# Designing a minibinder for a MarR family regulator

The target is a DNA-binding transcriptional regulator of the MarR family, from Thermoactinomycetaceae.

Target sequence: MEQLMEFFLKKGLRPFQLDTLMEELEQKLTHSELTTLLFLDYYGELSMSELAQQLGAPLSTLTSMIHRLQKRKLIQREKDLKDRRIYLVKLTADGEGVTQTAKKKINHLFDRVQMALTPQELQQFMSLAVKVAKAIQNESDQPQRNKETKLRNIPIED

Starting binder sequence: QSPIRAAFAAPLSLLISLLRLLILKRRREEEEEEEEDEEEEEELEFELSVSKHEIKFAVRAILEAAEEMEEEEHQ

Predicted starting complex, target first:
Amino acid sequence: MEQLMEFFLKKGLRPFQLDTLMEELEQKLTHSELTTLLFLDYYGELSMSELAQQLGAPLSTLTSMIHRLQKRKLIQREKDLKDRRIYLVKLTADGEGVTQTAKKKINHLFDRVQMALTPQELQQFMSLAVKVAKAIQNESDQPQRNKETKLRNIPIED
Amino acid sequence: QSPIRAAFAAPLSLLISLLRLLILKRRREEEEEEEEDEEEEEELEFELSVSKHEIKFAVRAILEAAEEMEEEEHQ
Repeated sequence: MEQLMEFFLKKGLRPFQLDTLMEELEQKLTHSELTTLLFLDYYGELSMSELAQQLGAPLSTLTSMIHRLQKRKLIQREKDLKDRRIYLVKLTADGEGVTQTAKKKINHLFDRVQMALTPQELQQFMSLAVKVAKAIQNESDQPQRNKETKLRNIPIED
Repeated sequence: QSPIRAAFAAPLSLLISLLRLLILKRRREEEEEEEEDEEEEEELEFELSVSKHEIKFAVRAILEAAEEMEEEEHQ
């Protein structure tokens, strides 16, 4: 176990990251910045508090990251039509372009990994993933069954 | 619609997020031994928090997909 752990620590995520994609993204975006853009692409727009909740991160640290993304013109803030004291964060056109490029590269990676596996290996990978997920869940409170309803019902597009 | 691709994406994301968490925890141990400055520690803790949240999200997605597949087999 420790020898296998050292292997991944030395190699990092190289096997799961294309050098060209990650080299470009790492030069311009941190992992948290990319994750933020992907969340905004999925939800459309989110308040600062909603973003902090989705990222599991402190609001103060998020504020610094949002300022960096705003200076790079990848996101913008606008007032919520329902409560004009609240600012909603959304992608700009440039942010949408970067996000769609990243999504395409991520999807190509997923396709290559899936095609490298036989049907039996894919089934085993899925079965093992469920076992790992259950083991992690036992340490981290039960996932909320009605969470998909709350996430889908966040008023982010008005 | 590609149910196999959708079912595959969450497990792969979980694997990547778990590996990233291990890398970040190793870096935190190295920074504590080297007494790095506070800005590097704050950024690392931010990335650790995001990584832990991504793992929870992937776990929920995997288990929800597994439950949906079991329900469809009973129909």

All structures and outcomes described here are computed predictions, and none has been measured in the laboratory.

## Along the binder's two helices

What happens when the binder receives S13P and V59F? The pair is predicted to be very harmful, and the starting design remains the parent sequence. In the parent, S13 grazes target F110, while V59 rests against target A133 and I136. The mutant has no reliable placement on the target. Proline may disrupt the first helix, or phenylalanine may crowd the second helix's contact, but this design cannot separate the two.

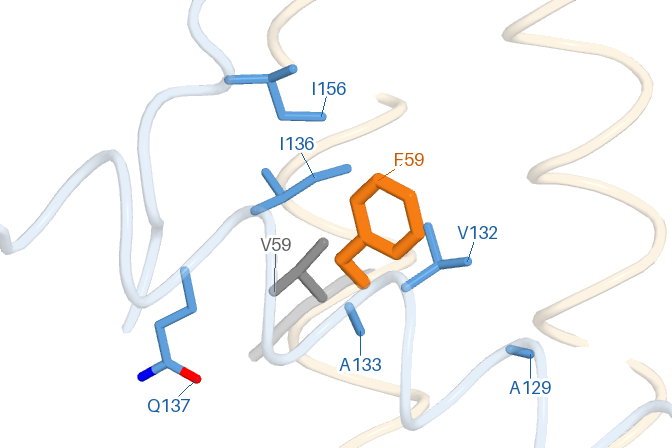
V59F near target A133 and I136, with the old side chain in gray, the new one in orange and target residues in blue. The close-ups each come from a single predicted structure, whose polar contacts are dashed; the discussion ignores those that don't recur across predictions.

How does I16L fare alone? It is predicted to be harmless but brings no gain, so the parent stays. Binder I16 touches target F16, whereas leucine finds no consistent partner. The binder also loses contacts with target F8, L9 and G12, while its E47 draws closer to target S32. These nonpolar contacts of the first helix seem dispensable here.

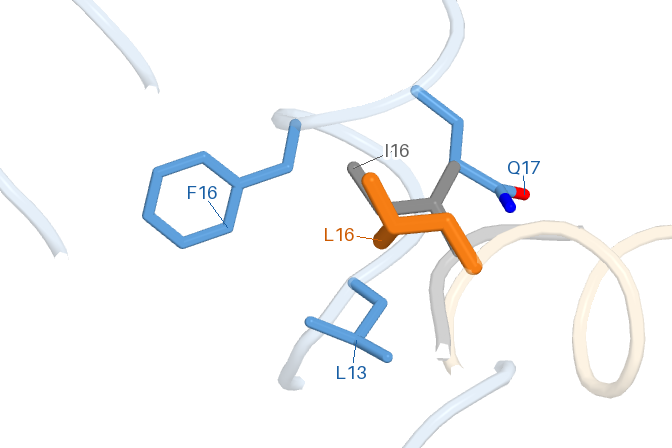
I16L beside target L13, F16 and Q17.

## The surface around target S32

What does shortening a side chain with E47D do? The prediction is that it is very harmful, and it is dropped. Binder E47 hydrogen-bonds to target S32, and with aspartate the complex can no longer be modelled with confidence. The charge is unchanged, so the shorter reach may be the difficulty in this parent.

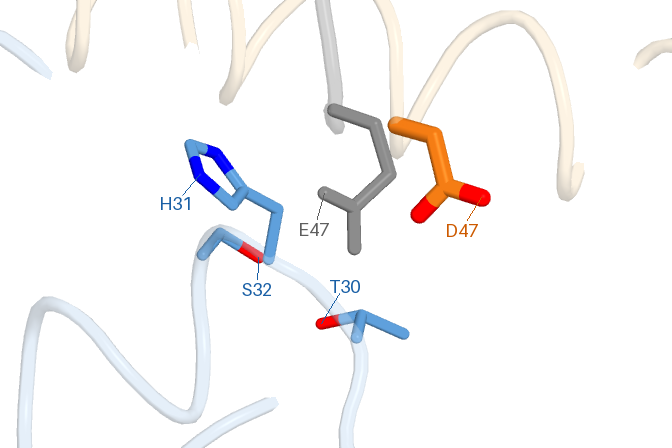
E47D next to target T30, H31 and S32.

And what of its neighbor, F46L? This mutation is predicted to be helpful and enters the parent sequence. Binder F46 lies against target S32, A57, T61, L62 and M65, of which leucine keeps S32, T61 and M65. Meanwhile, binder R20 gains a hydrogen bond to target H31, and E47 gains one to the backbone of target S32. A smaller hydrophobic side chain may let the nearby polar groups settle into place.

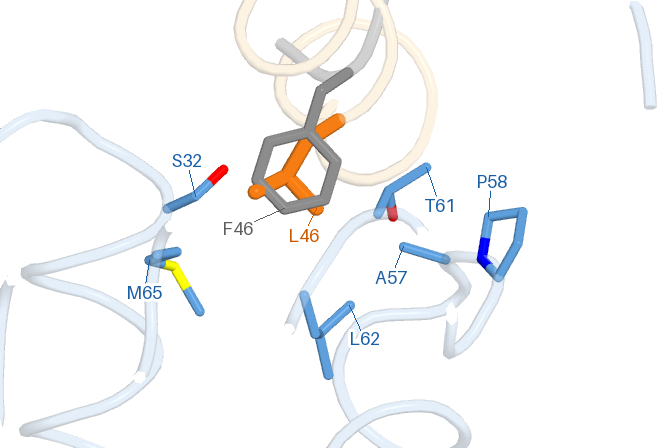
F46L among target S32, A57, T61, L62 and M65.

What comes of combining P11S, L15F, S49M and E54Q? Together they are predicted to be helpful, and all are carried forward. Binder L15 touches target F125, and phenylalanine extends that contact to A129 and V132. Methionine at 49 keeps serine's contact with target A57 and adds P58 and T61. In exchange, S11 lacks proline's contact with target A129, and Q54 loses glutamate's hydrogen bond to target H31. Broader hydrophobic coverage could explain the gain, though no single mutation can be credited.

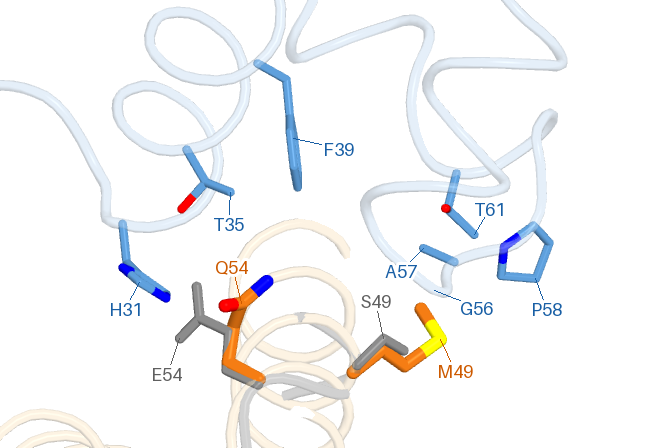
S49M and E54Q with target H31, T35, A57, P58 and T61.

## Polar contacts and hydrophobic patches

How does the binder respond to R5T, A9R, R26Y and E47M? The set is predicted to be harmful and is not kept. Threonine at 5 loses the salt bridge to target D111, although the new R9 forms its own. Tyrosine at 26 trades a backbone hydrogen bond with target L9 for contacts with target E6 and K10. Methionine at 47 retains a backbone hydrogen bond to target S32 but cannot make glutamate's side-chain bonds around T30 and S32. Binder R20 also loses its bond to target H31, so a thinner polar network is a plausible cause.

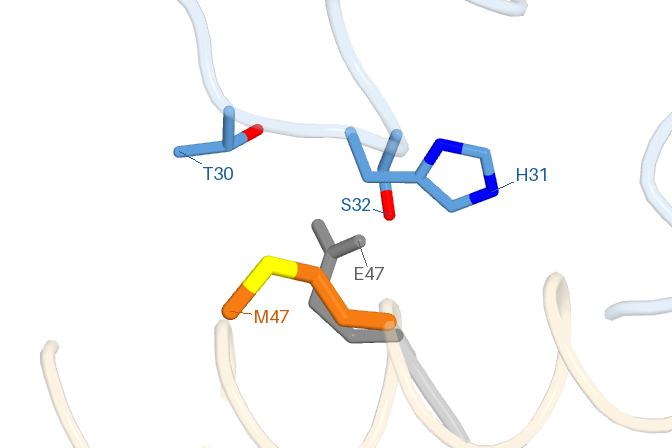
E47M facing target T30, H31 and S32.

What follows from F8M, H53V, V59W and L63F? This design is predicted to be very harmful, and the parent stands. No dependable arrangement emerges, leaving only the old contacts as clues. Binder F8 covers target F110, V113, Q114, L122 and F125, and H53 hydrogen-bonds to the backbone of target Q54, which valine's side chain cannot do. Binder V59 and L63 both meet target A133, where larger aromatic rings may not fit.

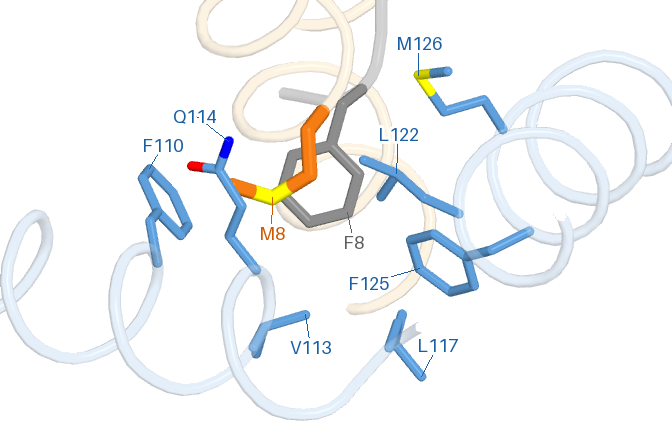
F8M amid target F110, V113, Q114, L122 and F125.

What is the effect of pairing L19A with R20K? A harmful change is predicted, so neither is adopted. Binder L19 touches target F8, but alanine makes no lasting contact. R20 lies against target L18 and H31 and hydrogen-bonds to H31, whereas lysine turns to target Q17. Either loss could matter, and keeping the positive charge does not preserve arginine's contacts.

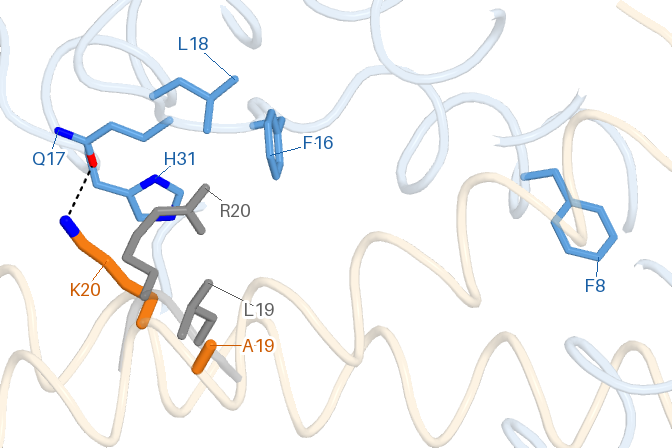
R20K and L19A near target F8, Q17, L18 and H31.

Where do R5P, R26L, E43A and L46F lead? They are predicted to be very harmful and are discarded. Proline at 5 loses the salt bridge to target D111 and the hydrogen bond to Q114. Leucine at 26 only brushes target L9, and alanine at 43 gives up a salt bridge to target R68. The restored F46 reaches target A57 and T61, while binder M49 loses T61. Both the missing polar bonds and the reversal of a helpful mutation probably contribute.

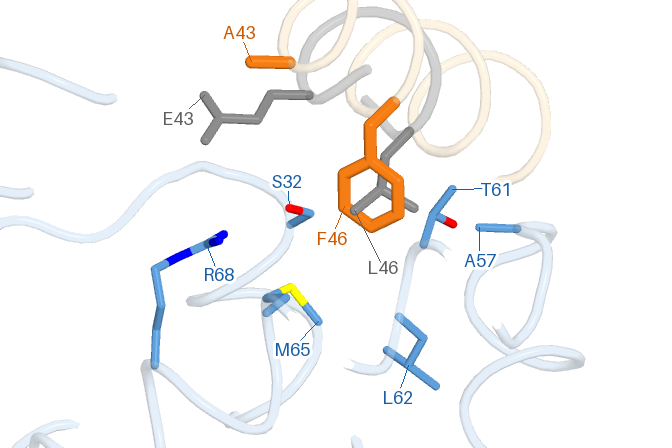
L46F and E43A with target S32, A57, T61, M65 and R68.

What about F8Q, S13M, V50T and A66M? The combination is predicted to be very harmful and leaves the parent in place. The binder finds no convincing position on the target. Glutamine and threonine put polar groups where binder F8 meets the patch around target F125 and V50 meets target L55. The methionines add bulk beside target F110 and V130. Weaker hydrophobic contact and crowding are both possible explanations.

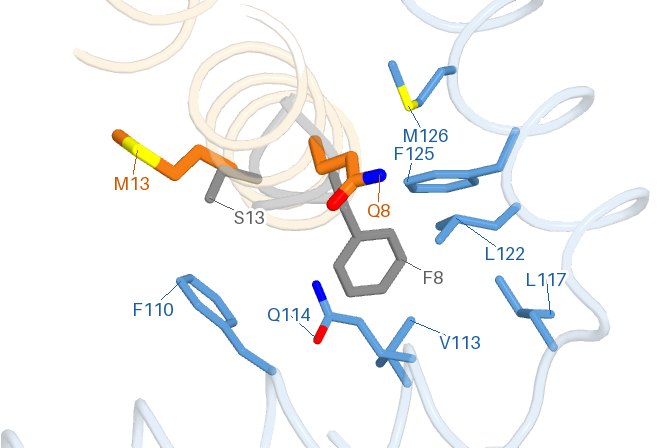
F8Q and S13M by target F110, V113, L122 and F125.

How do F57M and I62V compare with the parent? They are predicted to be helpful, and both join the parent sequence. Neither residue at binder position 57 has a stable target contact, and V62 meets target A129, V130 and A133 just as isoleucine does. Elsewhere, binder S11 gains target M126 and L19 gains target F16, while L46 loses target L62. A subtle reseating is possible, but the contacts do not clearly explain the improvement.

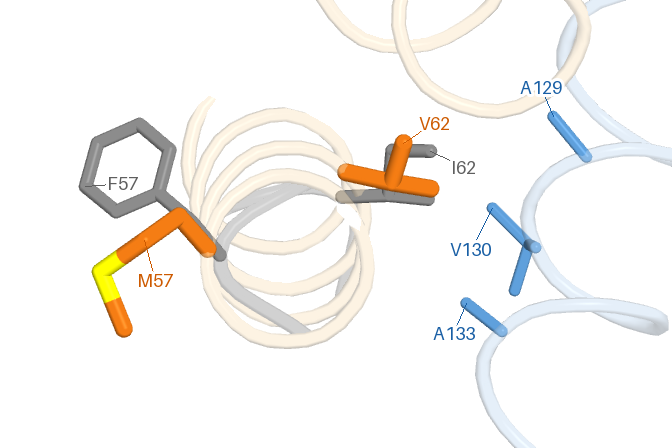
I62V and F57M, shown with target A129, V130 and A133.

## Around target H31 and A133

What results from R20K, E43I, E47D and V59A? The group is predicted to be harmless, with no advantage, and the parent is retained. Lysine at 20 loses the hydrogen bond to target H31 but forms a salt bridge with target D19. Isoleucine at 43 replaces the salt bridge to target R68 with nonpolar contact, and alanine at 59 still reaches target A133 and I136. D47 hydrogen-bonds to target S32 despite its earlier result, so its effect appears to depend on the surrounding sequence.

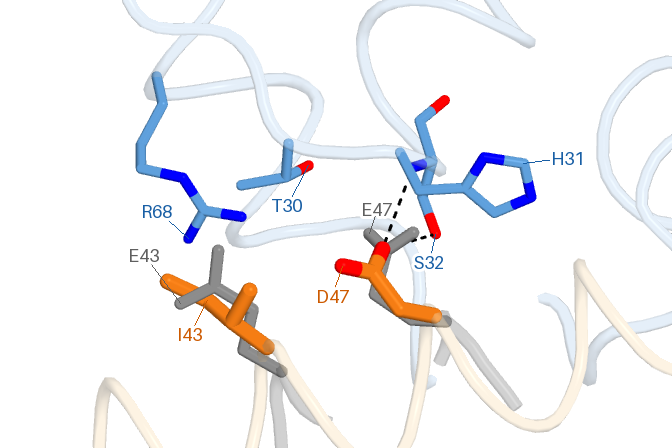
E47D and E43I alongside target T30, H31, S32 and R68.

What if R20K and E47D come with S51T and H53N? Again the prediction is a harmless change, and the parent stays. K20 lacks arginine's hydrogen bond to target H31, but T51 supplies one where serine had no steady contact. D47 holds target S32 while losing T30. N53 preserves histidine's bond to the backbone of target Q54 and adds one to L55. The gains may simply offset the losses.

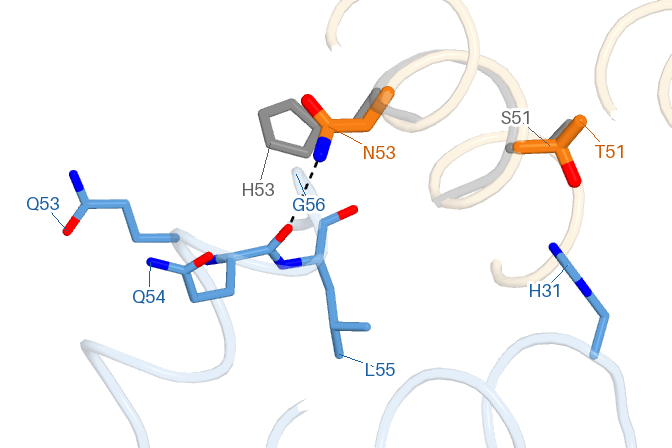
H53N and S51T near target H31, Q54, L55 and G56.

How does R20K do alongside A7I, V50I and E71M? This design is predicted to be harmful and is set aside. I7 makes fuller contact with target M126 than alanine does, position 71 stays free of regular target contact, and K20 loses the bond to target H31. I50 keeps valine's partners, target S32 and L55, but binder L46 loses target S32 and M65. Since R20K also appears in harmless designs, the added bulk at 50 is a reasonable suspect, though unproven.

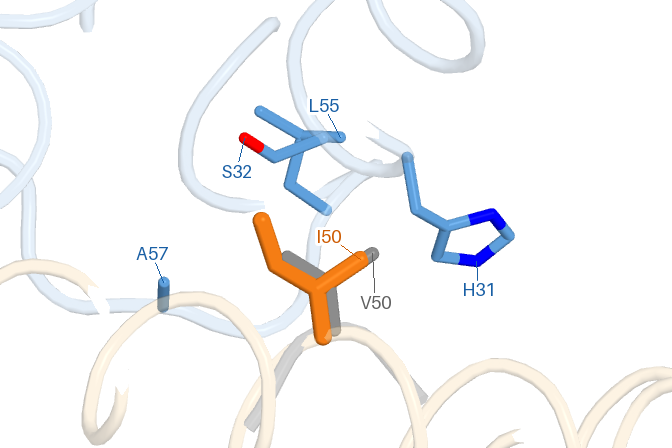
V50I among target H31, S32, L55 and A57.

What do A9R, I16L, E47D and V59A do together? They are predicted to be harmless without improving on the parent, which is kept. R9 adds a salt bridge to target D111 and a hydrogen bond to N107, while binder R5 loses its bond to target Q114. L16 exchanges target L18 for F16, D47 keeps target S32, and A59 retains valine's partners. Extra polar contacts evidently need not yield a better design overall.

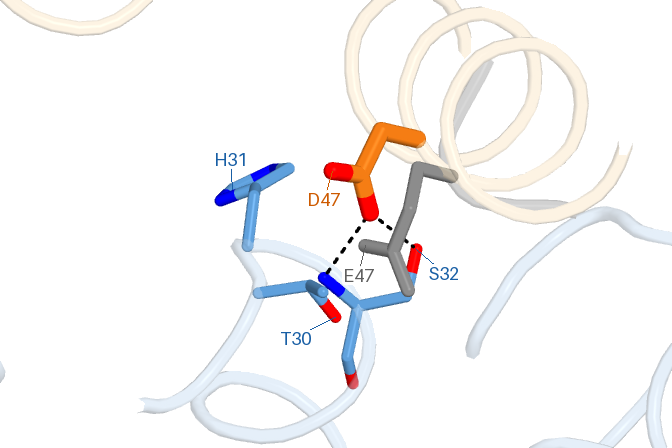
E47D with target T30, H31 and S32.

What happens with L14V, L18F, E47R and M69V? The outcome is predicted to be very harmful, and none is kept. The modelled complex is too uncertain to show new contacts. In the parent, binder L14 touches target V132 and A133, L18 touches target I136, and M69 touches target M126. Resizing these side chains may spoil the fit, while arginine at 47 reverses the charge of a group that accepts hydrogen bonds from target T30 and S32.

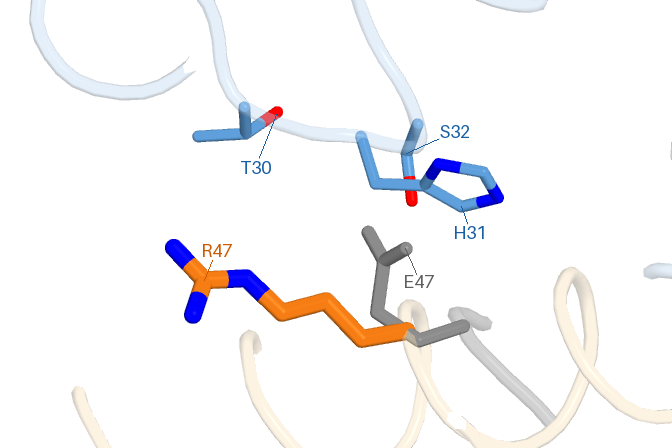
E47R in front of target T30, H31 and S32.

How do S11K, L12R, R20Y and L63Q affect the design? They are predicted to be very harmful, so the parent remains. The binder shifts to a different orientation. K11 loses target F125, and R12 leaves target V113 and F125 for I106 and N107. Y20 spreads over target L25, T30, H31 and L34, while Q63 loses target A133. Placing charges against the hydrophobic patch may drive the shift, which tyrosine's new contacts do not make up for.

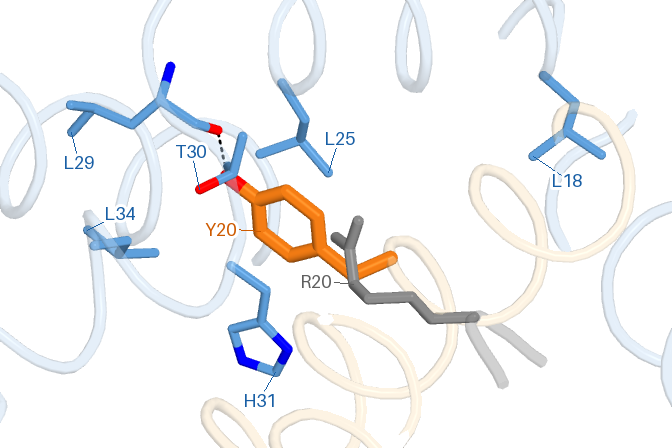
R20Y near target L25, L29, T30, H31 and L34.

What do I4K and V59L bring? The pair is predicted to be harmful and is not adopted. Binder position 4 has only glancing contact either way, and L59 keeps target A133 and I136. The binder gains contacts with target I156 and D158, but its I16 loses target F110 and its L19 loses target F16. Leucine may nudge the binder aside, consistent with the other enlargements at 59, although none is tested alone.

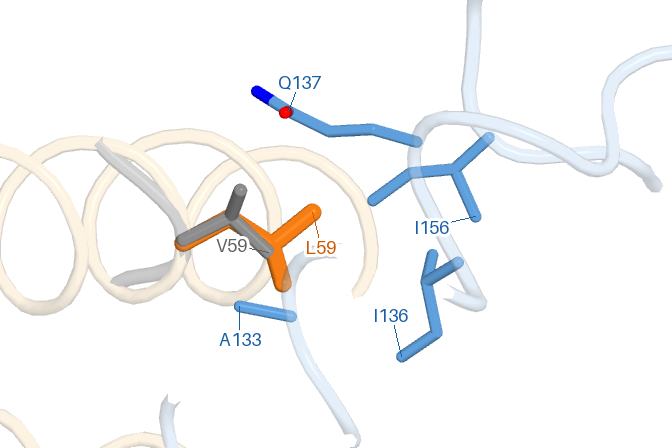
V59L beside target A133, I136, Q137 and I156.

## What the target wants from a binder

The best design carries P11S, L15F, F46L, S49M, E54Q, F57M and I62V. It is predicted to be far better than the start, with a confidently modelled interface.

Final binder sequence: QSPIRAAFAASLSLFISLLRLLILKRRREEEEEEEEDEEEEEELELELMVSKHQIKMAVRAVLEAAEEMEEEEHQ

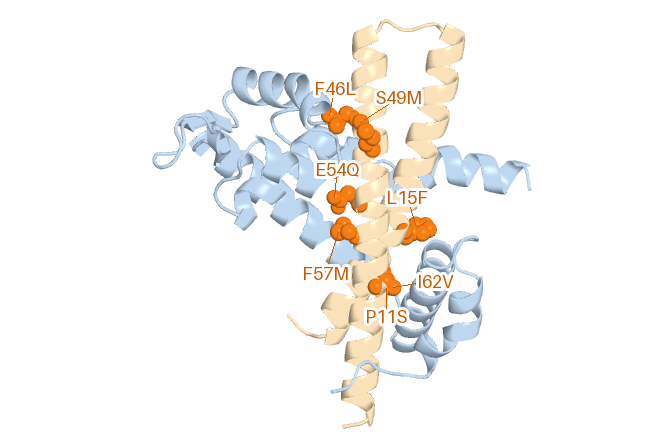
The final complex, with the target in pale blue, the binder in pale orange and side chains that differ from the start as orange spheres.

On the first helix, the predictions favor hydrophobic F8 and L12 against target F110, V113 and F125, with R5 pairing with target D111. Binder L14, L18, V59, V62 and L63 cover the target surface from A129 to I136. Position 59 appears to need a small side chain, with valine or alanine tolerated.

On the second helix, the predictions favor leucine over phenylalanine at 46, the best-isolated gain, with M49 and V50 nearby against target A57 and L55. They also favor hydrogen-bonding side chains at 47 for target S32 and at 53 for the backbone of target Q54. Glutamate is the safer choice at 47, since aspartate is tolerated only in some sequences. Arginine at 20 supplies a hydrogen bond to target H31, though lysine is sometimes acceptable.

The predictions argue against bulk at 59, polar or charged groups at 8 and 12, the loss of the acidic group at 47, and new prolines in the first helix. These warnings come from designs with several mutations, so each is less certain than the preference at 46.